# Fitting a minibinder to a GNAT acetyltransferase domain

How can a small helical protein grip a surface that mixes greasy side chains with lysines and arginines? Covering the greasy parts is favorable, but stripping water from nearby charges is costly unless they find partners. This is the problem posed by a site on an acetyltransferase (GNAT) domain-containing protein from Marinilabiliaceae.

Target sequence: MKITYVKNKDIDRDRYDHCLKKSFNANVFAYSWYLDTVCEDWDLLIEGKYETLCPLPIKKWMGLTLVKQPPLVPYLGVYSTKHLTPEKVSLFLKAIPYNNIKLTLNHFNQLNTSFRKTTKKIAALDLIASYEKILDRYTPKGKKLLSQNDGTFVMRSIRSDEYISFLRQIQGRKITYYTQLSRIMNFALRYKSAGIYSVYSPRNELIGAIFLIKTNNRLYVIDCIENEEGKKRFAIFRAVNHILQTNCESNLTLEIPFNCASLTPLISFDFHQCLNFKKSVLW

Starting binder, 93 residues: SQIEELIKYFQELMELAAQLAEAVMRNGFSLAEFIYRMMVALAMAMDEDDLDDDEDDEDDAKYFKNPEIKELYLRFRKTFKKFMKLYYKILNQ

Predicted starting complex, target first:
């Protein structure tokens, strides 16, 4: 098995994305359009004619070069049209020609025992069942909130610029985060299956929102936000409930790869275990 | 004020960095090696997703064999995260 390093300019993006789409562990974050949007730079390790892929996000900071995922990429790793053994994944990671690495691997990637292991938990929920069956996953508190009608309602009524404006009022983030999120939203809303769900108070004021991308039989919650009134009215929970209600009985998995702390007391998610891989100089 | 609190965190970071540099040198590491390692640690911790990941902090701490260096590193990293969170909040006002 020979692993080849491919610089960004030499990546055949059509072949990369074609092979990625056919990979059993494909996800939205690994597509070239997504990485081109959020990474300062990225290179690629491959086996064969793009049969196994390992995208490498590159970050340069104060003379250092790091292999590190940017904020809008919750995991990456090794993707293949064929079976991935722990040994094969480990060989790809050892082939990375940099000394400073911080990666979270997709939950299909396993490592052999020679690597240090910690994990990141990614919330997920399978949507194949009826809505009534999905409700069995709600906690007693979640079911109680669902029965309470306070006049809060969910729509699909805002554009990406309105989402970003709302987000900036509530969260402190780097300017690059807002720019990159805006670019993802604009591209996905125009060319992909994506949507924004907005949540309103009884006074018709925006109090929360969720941005989703649908690909490869998954619904990815890329970003979500609620203001203080939204927290009091459980806006994100109500938006997720609406999403579950409208997407049940389908071959989809909802994935919430970022912070879901407001939801875990209300809905019992499954958790995918994503291995962290870290290599750096130690004290 | 928020500005005063930001300055307080910055001053604490400078003090912790000095204490950490002294501890590293007492234990036989060079200043150049210290600077390199600190730059890597900061680069690894700068993104917004990293600011809320307490598990990553504990994971990094496991690699430090010297208890004094470990404690100073953890205090530095926690203060750095507080500084960055406040800094981003101010930028968006």

The binder's second helix lies against the target's Trp61, Leu64 and Leu66, followed by an acidic loop and two more helices. Each mutant is built on and compared with the baseline, the best design so far. All structures and outcomes here come from computer prediction, not from experiment.

## Ala43Gln + Glu48Tyr

What do larger side chains do in the second helix and the acidic loop? Ala43Gln + Glu48Tyr is predicted to weaken binding greatly, and the baseline stays.

The binder's Ala43 nestles against the target's Trp61 and Leu66, while its Glu48 touches Arg173 and hydrogen-bonds to the Lys174 backbone. The mutant cannot be placed reliably. Glutamine may crowd a greasy spot, and tyrosine removes a negative charge beside basic residues; either could be responsible.

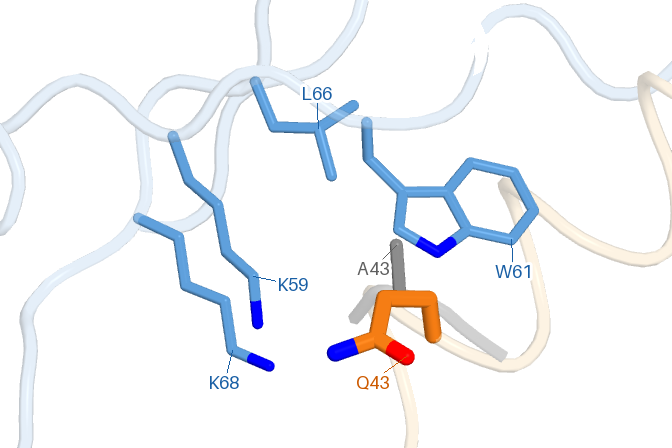
Ala43Gln near the target's Lys59, Trp61, Leu66 and Lys68, with the old side chain gray, the new one orange and target residues blue. Dashes in these pictures mark polar contacts in a single prediction; the text follows the consensus of the predictions, so the two can differ.

## Asp59Glu

Does one extra methylene matter in the third helix? Asp59Glu is far superior by the score and becomes the baseline.

The binder's Asp59 touches the target's Thr118 and makes a backbone hydrogen bond with Arg116. Glu59 gives up that bond but lies against both residues. Elsewhere, the binder's Asp60 gains a salt bridge to Arg116 and its Tyr73 meets Trp283, while its Tyr63 loses a hydrogen bond to Arg116 and its Asn92 stops resting on Tyr178. The longer acid may help the helix settle against the arginine.

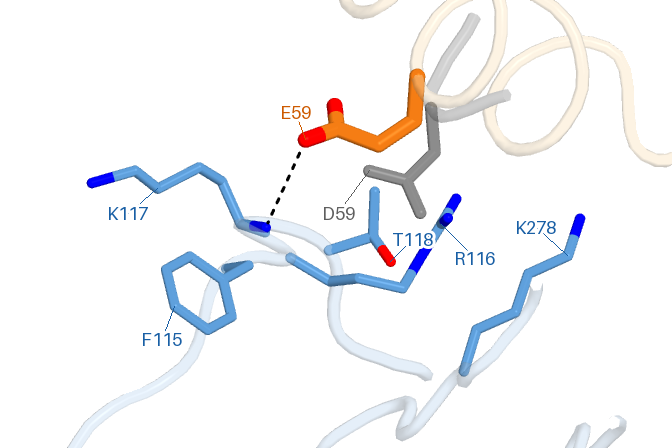
Asp59Glu near the target's Arg116, Thr118 and Lys278.

## Glu48Lys + Asp50Glu

What if one loop acid becomes a base and another grows longer? Glu48Lys + Asp50Glu is predicted to weaken binding sharply and is discarded.

In the baseline, the binder's Glu48 sits by the target's Arg173 and Lys174, and its Asp50 forms salt bridges with Lys68 and Lys102. The mutant has no trustworthy bound arrangement. Repulsion of the new lysine is a plausible cause, though lengthening residue 50 could also disturb the bridges.

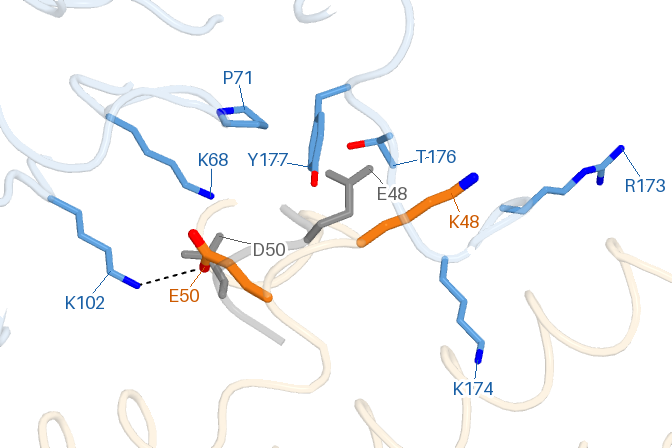
Glu48Lys + Asp50Glu near the target's Lys68, Lys102, Arg173 and Lys174.

## Tyr63Arg + Phe64Met

How does the binder fare without two aromatic rings where its third helix ends? Tyr63Arg + Phe64Met is predicted to strengthen binding and is carried forward.

The binder's Tyr63 now hydrogen-bonds to the target's Phe115 backbone and touches Leu282. Arg63 keeps the Leu282 contact and bonds to the Ser280 backbone instead, but brings positive charge close to Arg116. The binder's Met64 rests on Trp283, as the phenylalanine did. Flexible side chains may fit this edge better, though neither substitution can be credited alone.

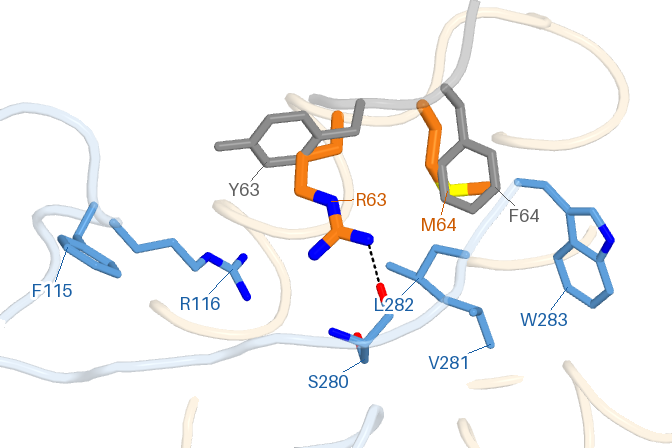
Tyr63Arg + Phe64Met near the target's Phe115, Arg116, Ser280, Leu282 and Trp283.

## Met14Ile + Ala45Gly

What follows from changing one residue in each of the first two helices? By the score, Met14Ile + Ala45Gly is superior, so it becomes the baseline.

Neither position touches the target consistently, before or after. The binder's Ala43 gains a backbone hydrogen bond with the target's Lys59, its Met46 loses contact with that lysine, and its Arg77 no longer sits near the like-charged Lys278. Glycine might let the helix end adjust, but any such explanation is indirect and the two substitutions are not separated.

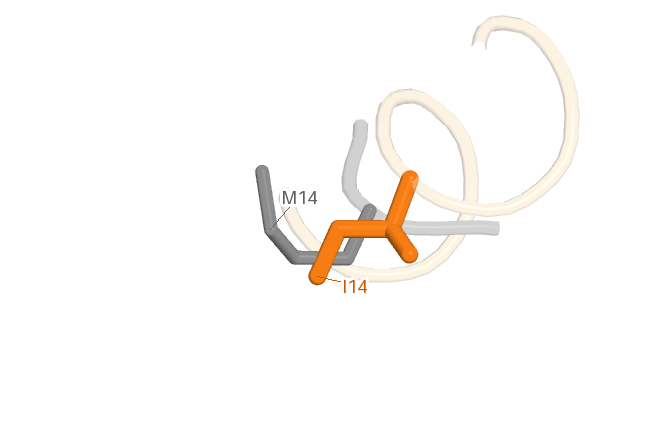
Met14Ile, with no target residue close enough to draw.

## Arg26Lys + Glu48Asp

What happens when two side chains change but keep their charges? Arg26Lys + Glu48Asp leaves predicted binding about the same, and the baseline stands.

The binder's residue 26, in the first helix, makes no lasting target contact either way. Its Asp48 keeps glutamate's contact with the target's Arg173 and bond to the Lys174 backbone, and adds Pro71. The binder's Tyr88 and Asn92 also pick up contacts with Arg173. The shorter acid appears adequate here.

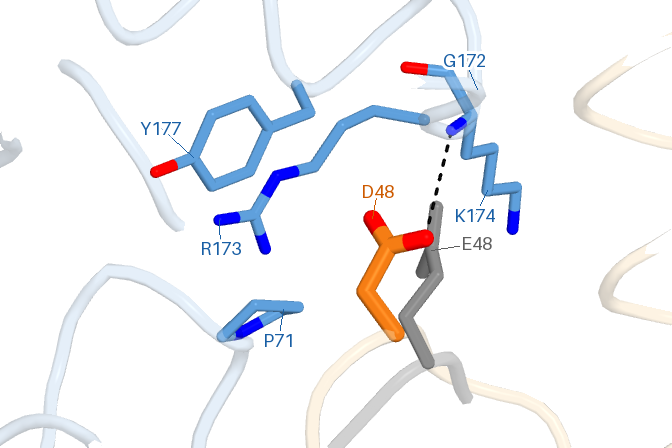
Glu48Asp near the target's Pro71, Arg173 and Lys174.

## Gln11Glu + Ala32Glu

How does added negative charge in the first two helices affect things? Gln11Glu + Ala32Glu proves inferior by the score and is dropped.

Neither binder position engages the target in either design, so contacts do not explain the result. Extra acid evidently brings no automatic benefit against a basic site.

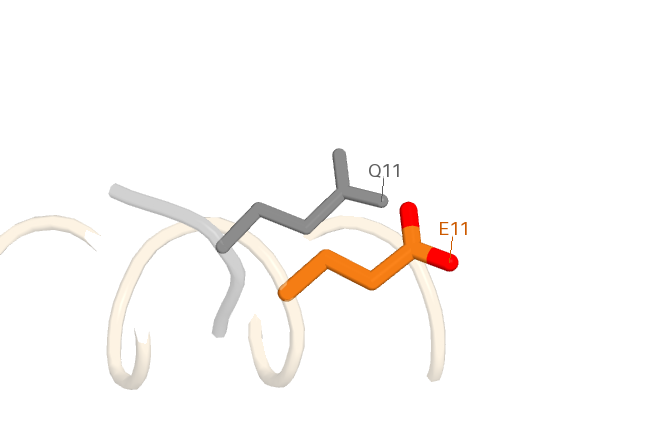
Gln11Glu, with no target residue near enough to show.

## Met44Ile + Asp50Asn

What comes of a branched residue in the second helix and an amide in the loop? Predicted binding weakens greatly with Met44Ile + Asp50Asn, so the baseline is kept.

The binder's Met44 reaches the target's Leu66, Asn100, Ile101 and Lys102, with a backbone hydrogen bond to the last. Ile44 has only a backbone hydrogen bond with Lys68. The binder's neutral Asn50 loses the salt bridges to Lys68 and Lys102, and its Ala43 loses the bond with Lys59. Both packing and charge pairing disappear, and either could account for the decline.

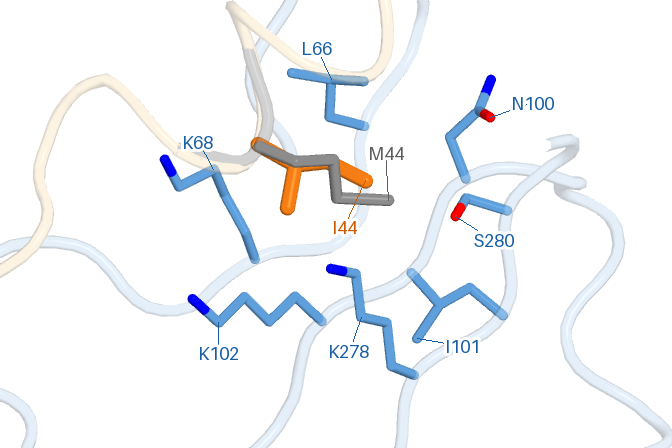
Met44Ile near the target's Leu66, Lys68, Asn100, Ile101 and Lys102.

## Asp47Ile + Asp56Glu

Suppose a loop acid turns hydrophobic while a third-helix acid lengthens: what then? Asp47Ile + Asp56Glu is far inferior by the score and is set aside.

The binder's Asp47 pairs with the target's Lys59, Lys68 and Lys174, and its Asp56 with Lys102 and Lys278. The model finds no dependable placement for the mutant. Isoleucine cannot balance a lysine cluster, making it the likelier cause, but Asp56Glu is not tested alone.

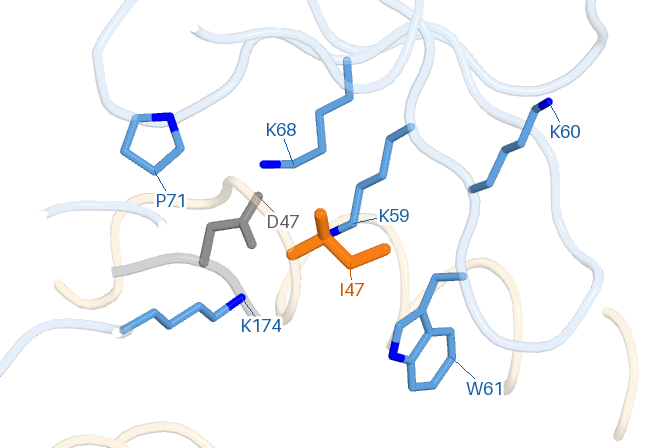
Asp47Ile, laid onto the baseline's pose, near the target's Lys59, Lys68 and Lys174.

## Leu42Ala + Glu48Leu

What is the effect of removing a leucine from the second helix and adding one to the loop? Leu42Ala + Glu48Leu is predicted to weaken binding severely and is not kept.

The binder's Ala42 still touches the target's Trp61, with less surface to offer. Its Leu48 rests on Lys174 but loses the backbone hydrogen bond and the Arg173 contact, and its Asp49 leaves Pro71. Losing the acid probably contributes, although the smaller residue 42 may too.

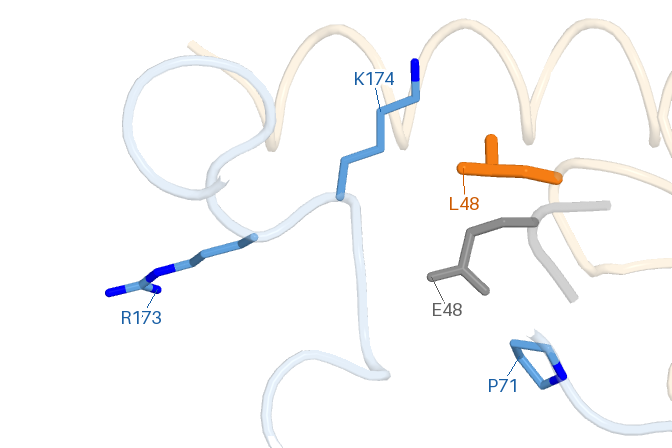
Glu48Leu near the target's Pro71, Arg173 and Lys174.

## Glu48Asp

How does the shorter loop acid behave by itself? Glu48Asp is level with the baseline by the score and is not adopted.

The binder's Asp48 touches the target's Pro71 and Arg173, this time without glutamate's hydrogen bond to the Lys174 backbone. That bond therefore seems dispensable. Charge may matter more: aspartate is tolerated twice, whereas every mutant lacking an acid here fares much worse, though each carries a second substitution.

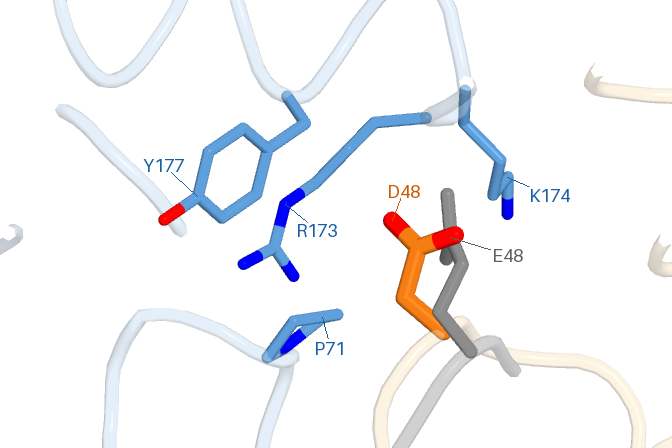
Glu48Asp beside the target's Pro71, Arg173, Lys174 and Tyr177.

## Arg37His

What does a histidine do in place of the second helix's arginine? Arg37His makes little difference to predicted binding, leaving the baseline in place.

The binder's Arg37 lies along the target's Val281 and Leu282. His37 keeps Val281 and trades Leu282 for contact and a hydrogen bond with Trp283. The exchange appears roughly even.

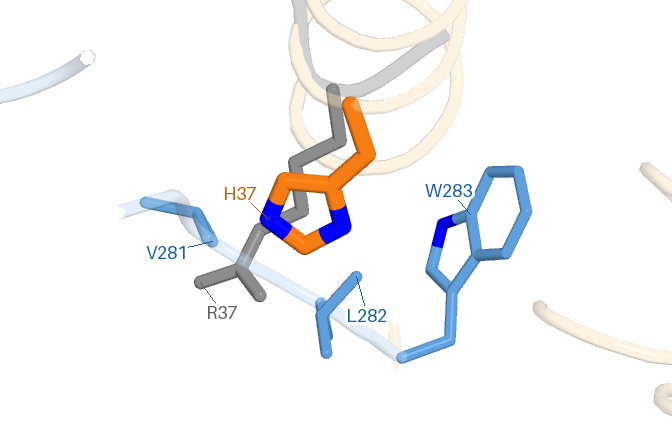
Arg37His near the target's Val281, Leu282 and Trp283.

## Met46Leu

Are two similarly sized hydrophobic residues interchangeable at the end of the second helix? Met46Leu is predicted to weaken binding, so methionine stays.

Both side chains touch the target's Trp61. Farther off, the binder's Glu55 loses Thr118 and its Asn92 gains a bond to the Arg173 backbone. These contacts give no clear explanation; unbranched methionine may simply mold better to the indole ring.

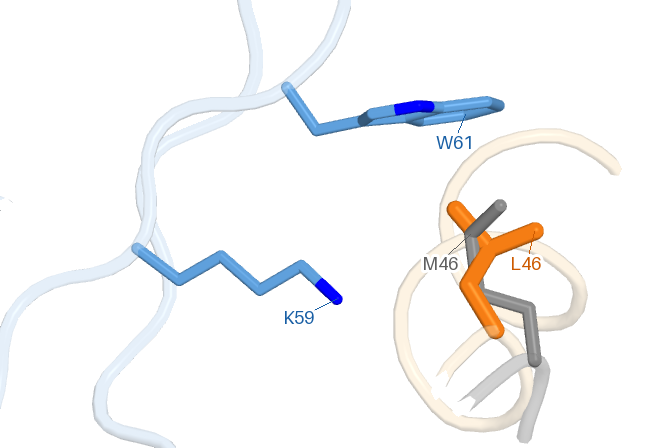
Met46Leu near the target's Lys59 and Trp61.

## Arg37Met + Asn92His

What results from changing the second and fourth helices together? The score rates Arg37Met + Asn92His inferior, and the baseline holds.

The binder's Met37 keeps the target's Leu282 and swaps Val281 for Trp283. Its His92 still touches Gly172 but loses asparagine's Gln171 contact and hydrogen bond to the Gly172 backbone. A small amide may suit that target loop better, though Arg37Met could share the responsibility.

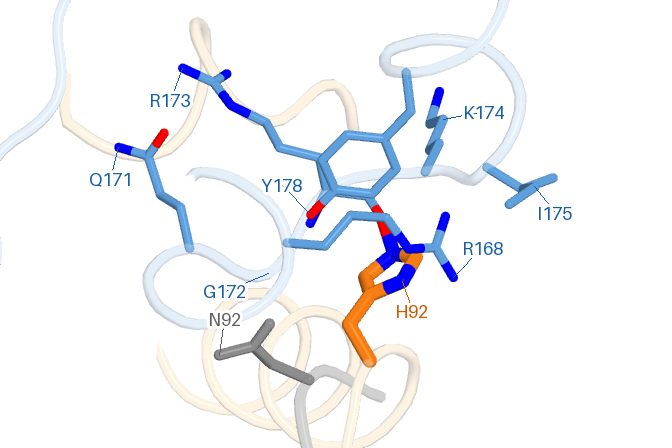
Asn92His near the target's Gln171, Gly172, Arg173 and Tyr178.

## Asp49Val

How does valine compare with aspartate in the middle of the loop? A large weakening of binding is predicted for Asp49Val, which is rejected.

Both residues touch the target's Pro71, so direct contacts do not explain the loss. The binder's Asp49 pairs with Arg173 in the starting design, though not in this baseline. Its charge may still help at longer range, or branched valine may distort the loop.

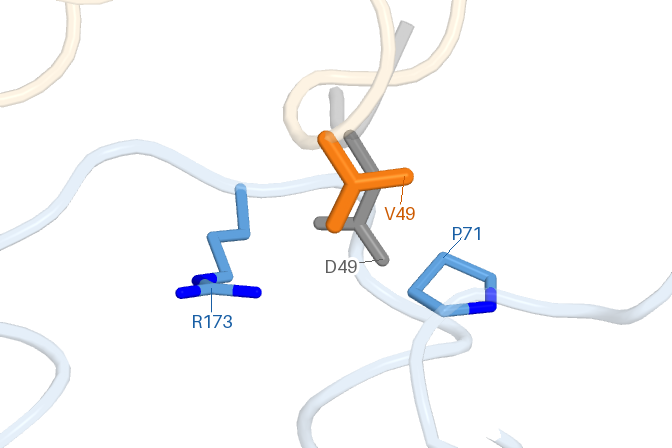
Asp49Val near the target's Pro71 and Arg173.

## Ala41Thr

What does a hydroxyl group do on the second helix? Ala41Thr leaves predicted binding essentially unchanged and is not carried forward.

The binder's Ala41 only grazes the target's Leu282, whereas Thr41 hydrogen-bonds to Trp283. The bond may merely offset threonine's poorer helix preference or the cost of displacing water.

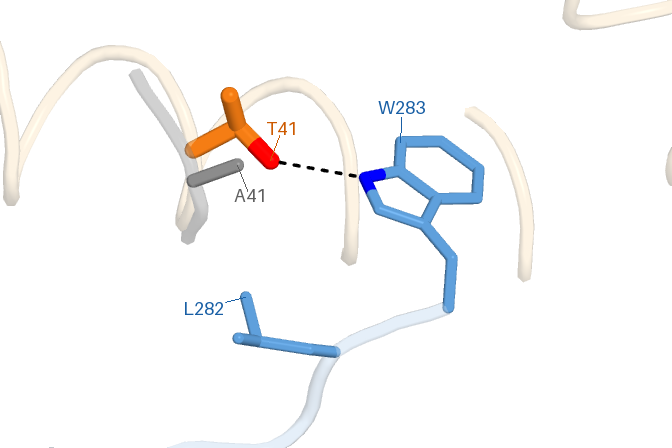
Ala41Thr near the target's Leu282 and Trp283.

## What this target wants

The best design combines Asp59Glu, Tyr63Arg + Phe64Met and Met14Ile + Ala45Gly. It is far superior to the start by the score, and its interface is predicted with confidence.

Final binder: SQIEELIKYFQELIELAAQLAEAVMRNGFSLAEFIYRMMVALAMGMDEDDLDDDEDDEEDAKRMKNPEIKELYLRFRKTFKKFMKLYYKILNQ

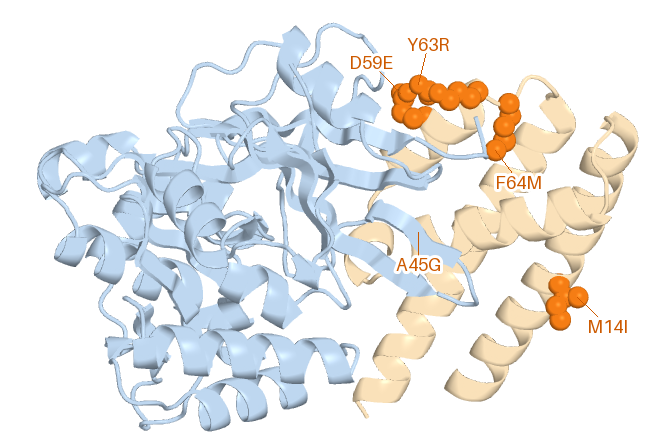
The final complex, with the target pale blue, the binder pale orange and side chains that differ from the start as orange spheres.

The predictions favor a hydrophobic helix face beside an acidic loop. The binder's Tyr36, Met39, Val40, Leu42, Ala43, Met44 and Met46 cover the target's patch around Trp61, Leu64, Leu66 and Asn100. Methionine is favored over leucine at 46. A small residue at 43 and methionine at 44 look prudent, on evidence from paired substitutions.

Acids at binder positions 47 to 50 face the target's Lys59, Lys68, Lys102, Arg173 and Lys174, with either acid acceptable at 48. In the third helix, Asp56 and Asp60 pair with the target's Lys102, Arg116 and Lys278, and glutamate is strongly favored over aspartate at 59. The binder's Asn92 meets the target's Gly172 backbone, while positions 37 and 41 allow some variation.

Above all, the predictions argue against replacing loop acids with neutral or positive residues. They give no support to adding acids away from the interface, or to assuming that one more hydrogen bond improves a design.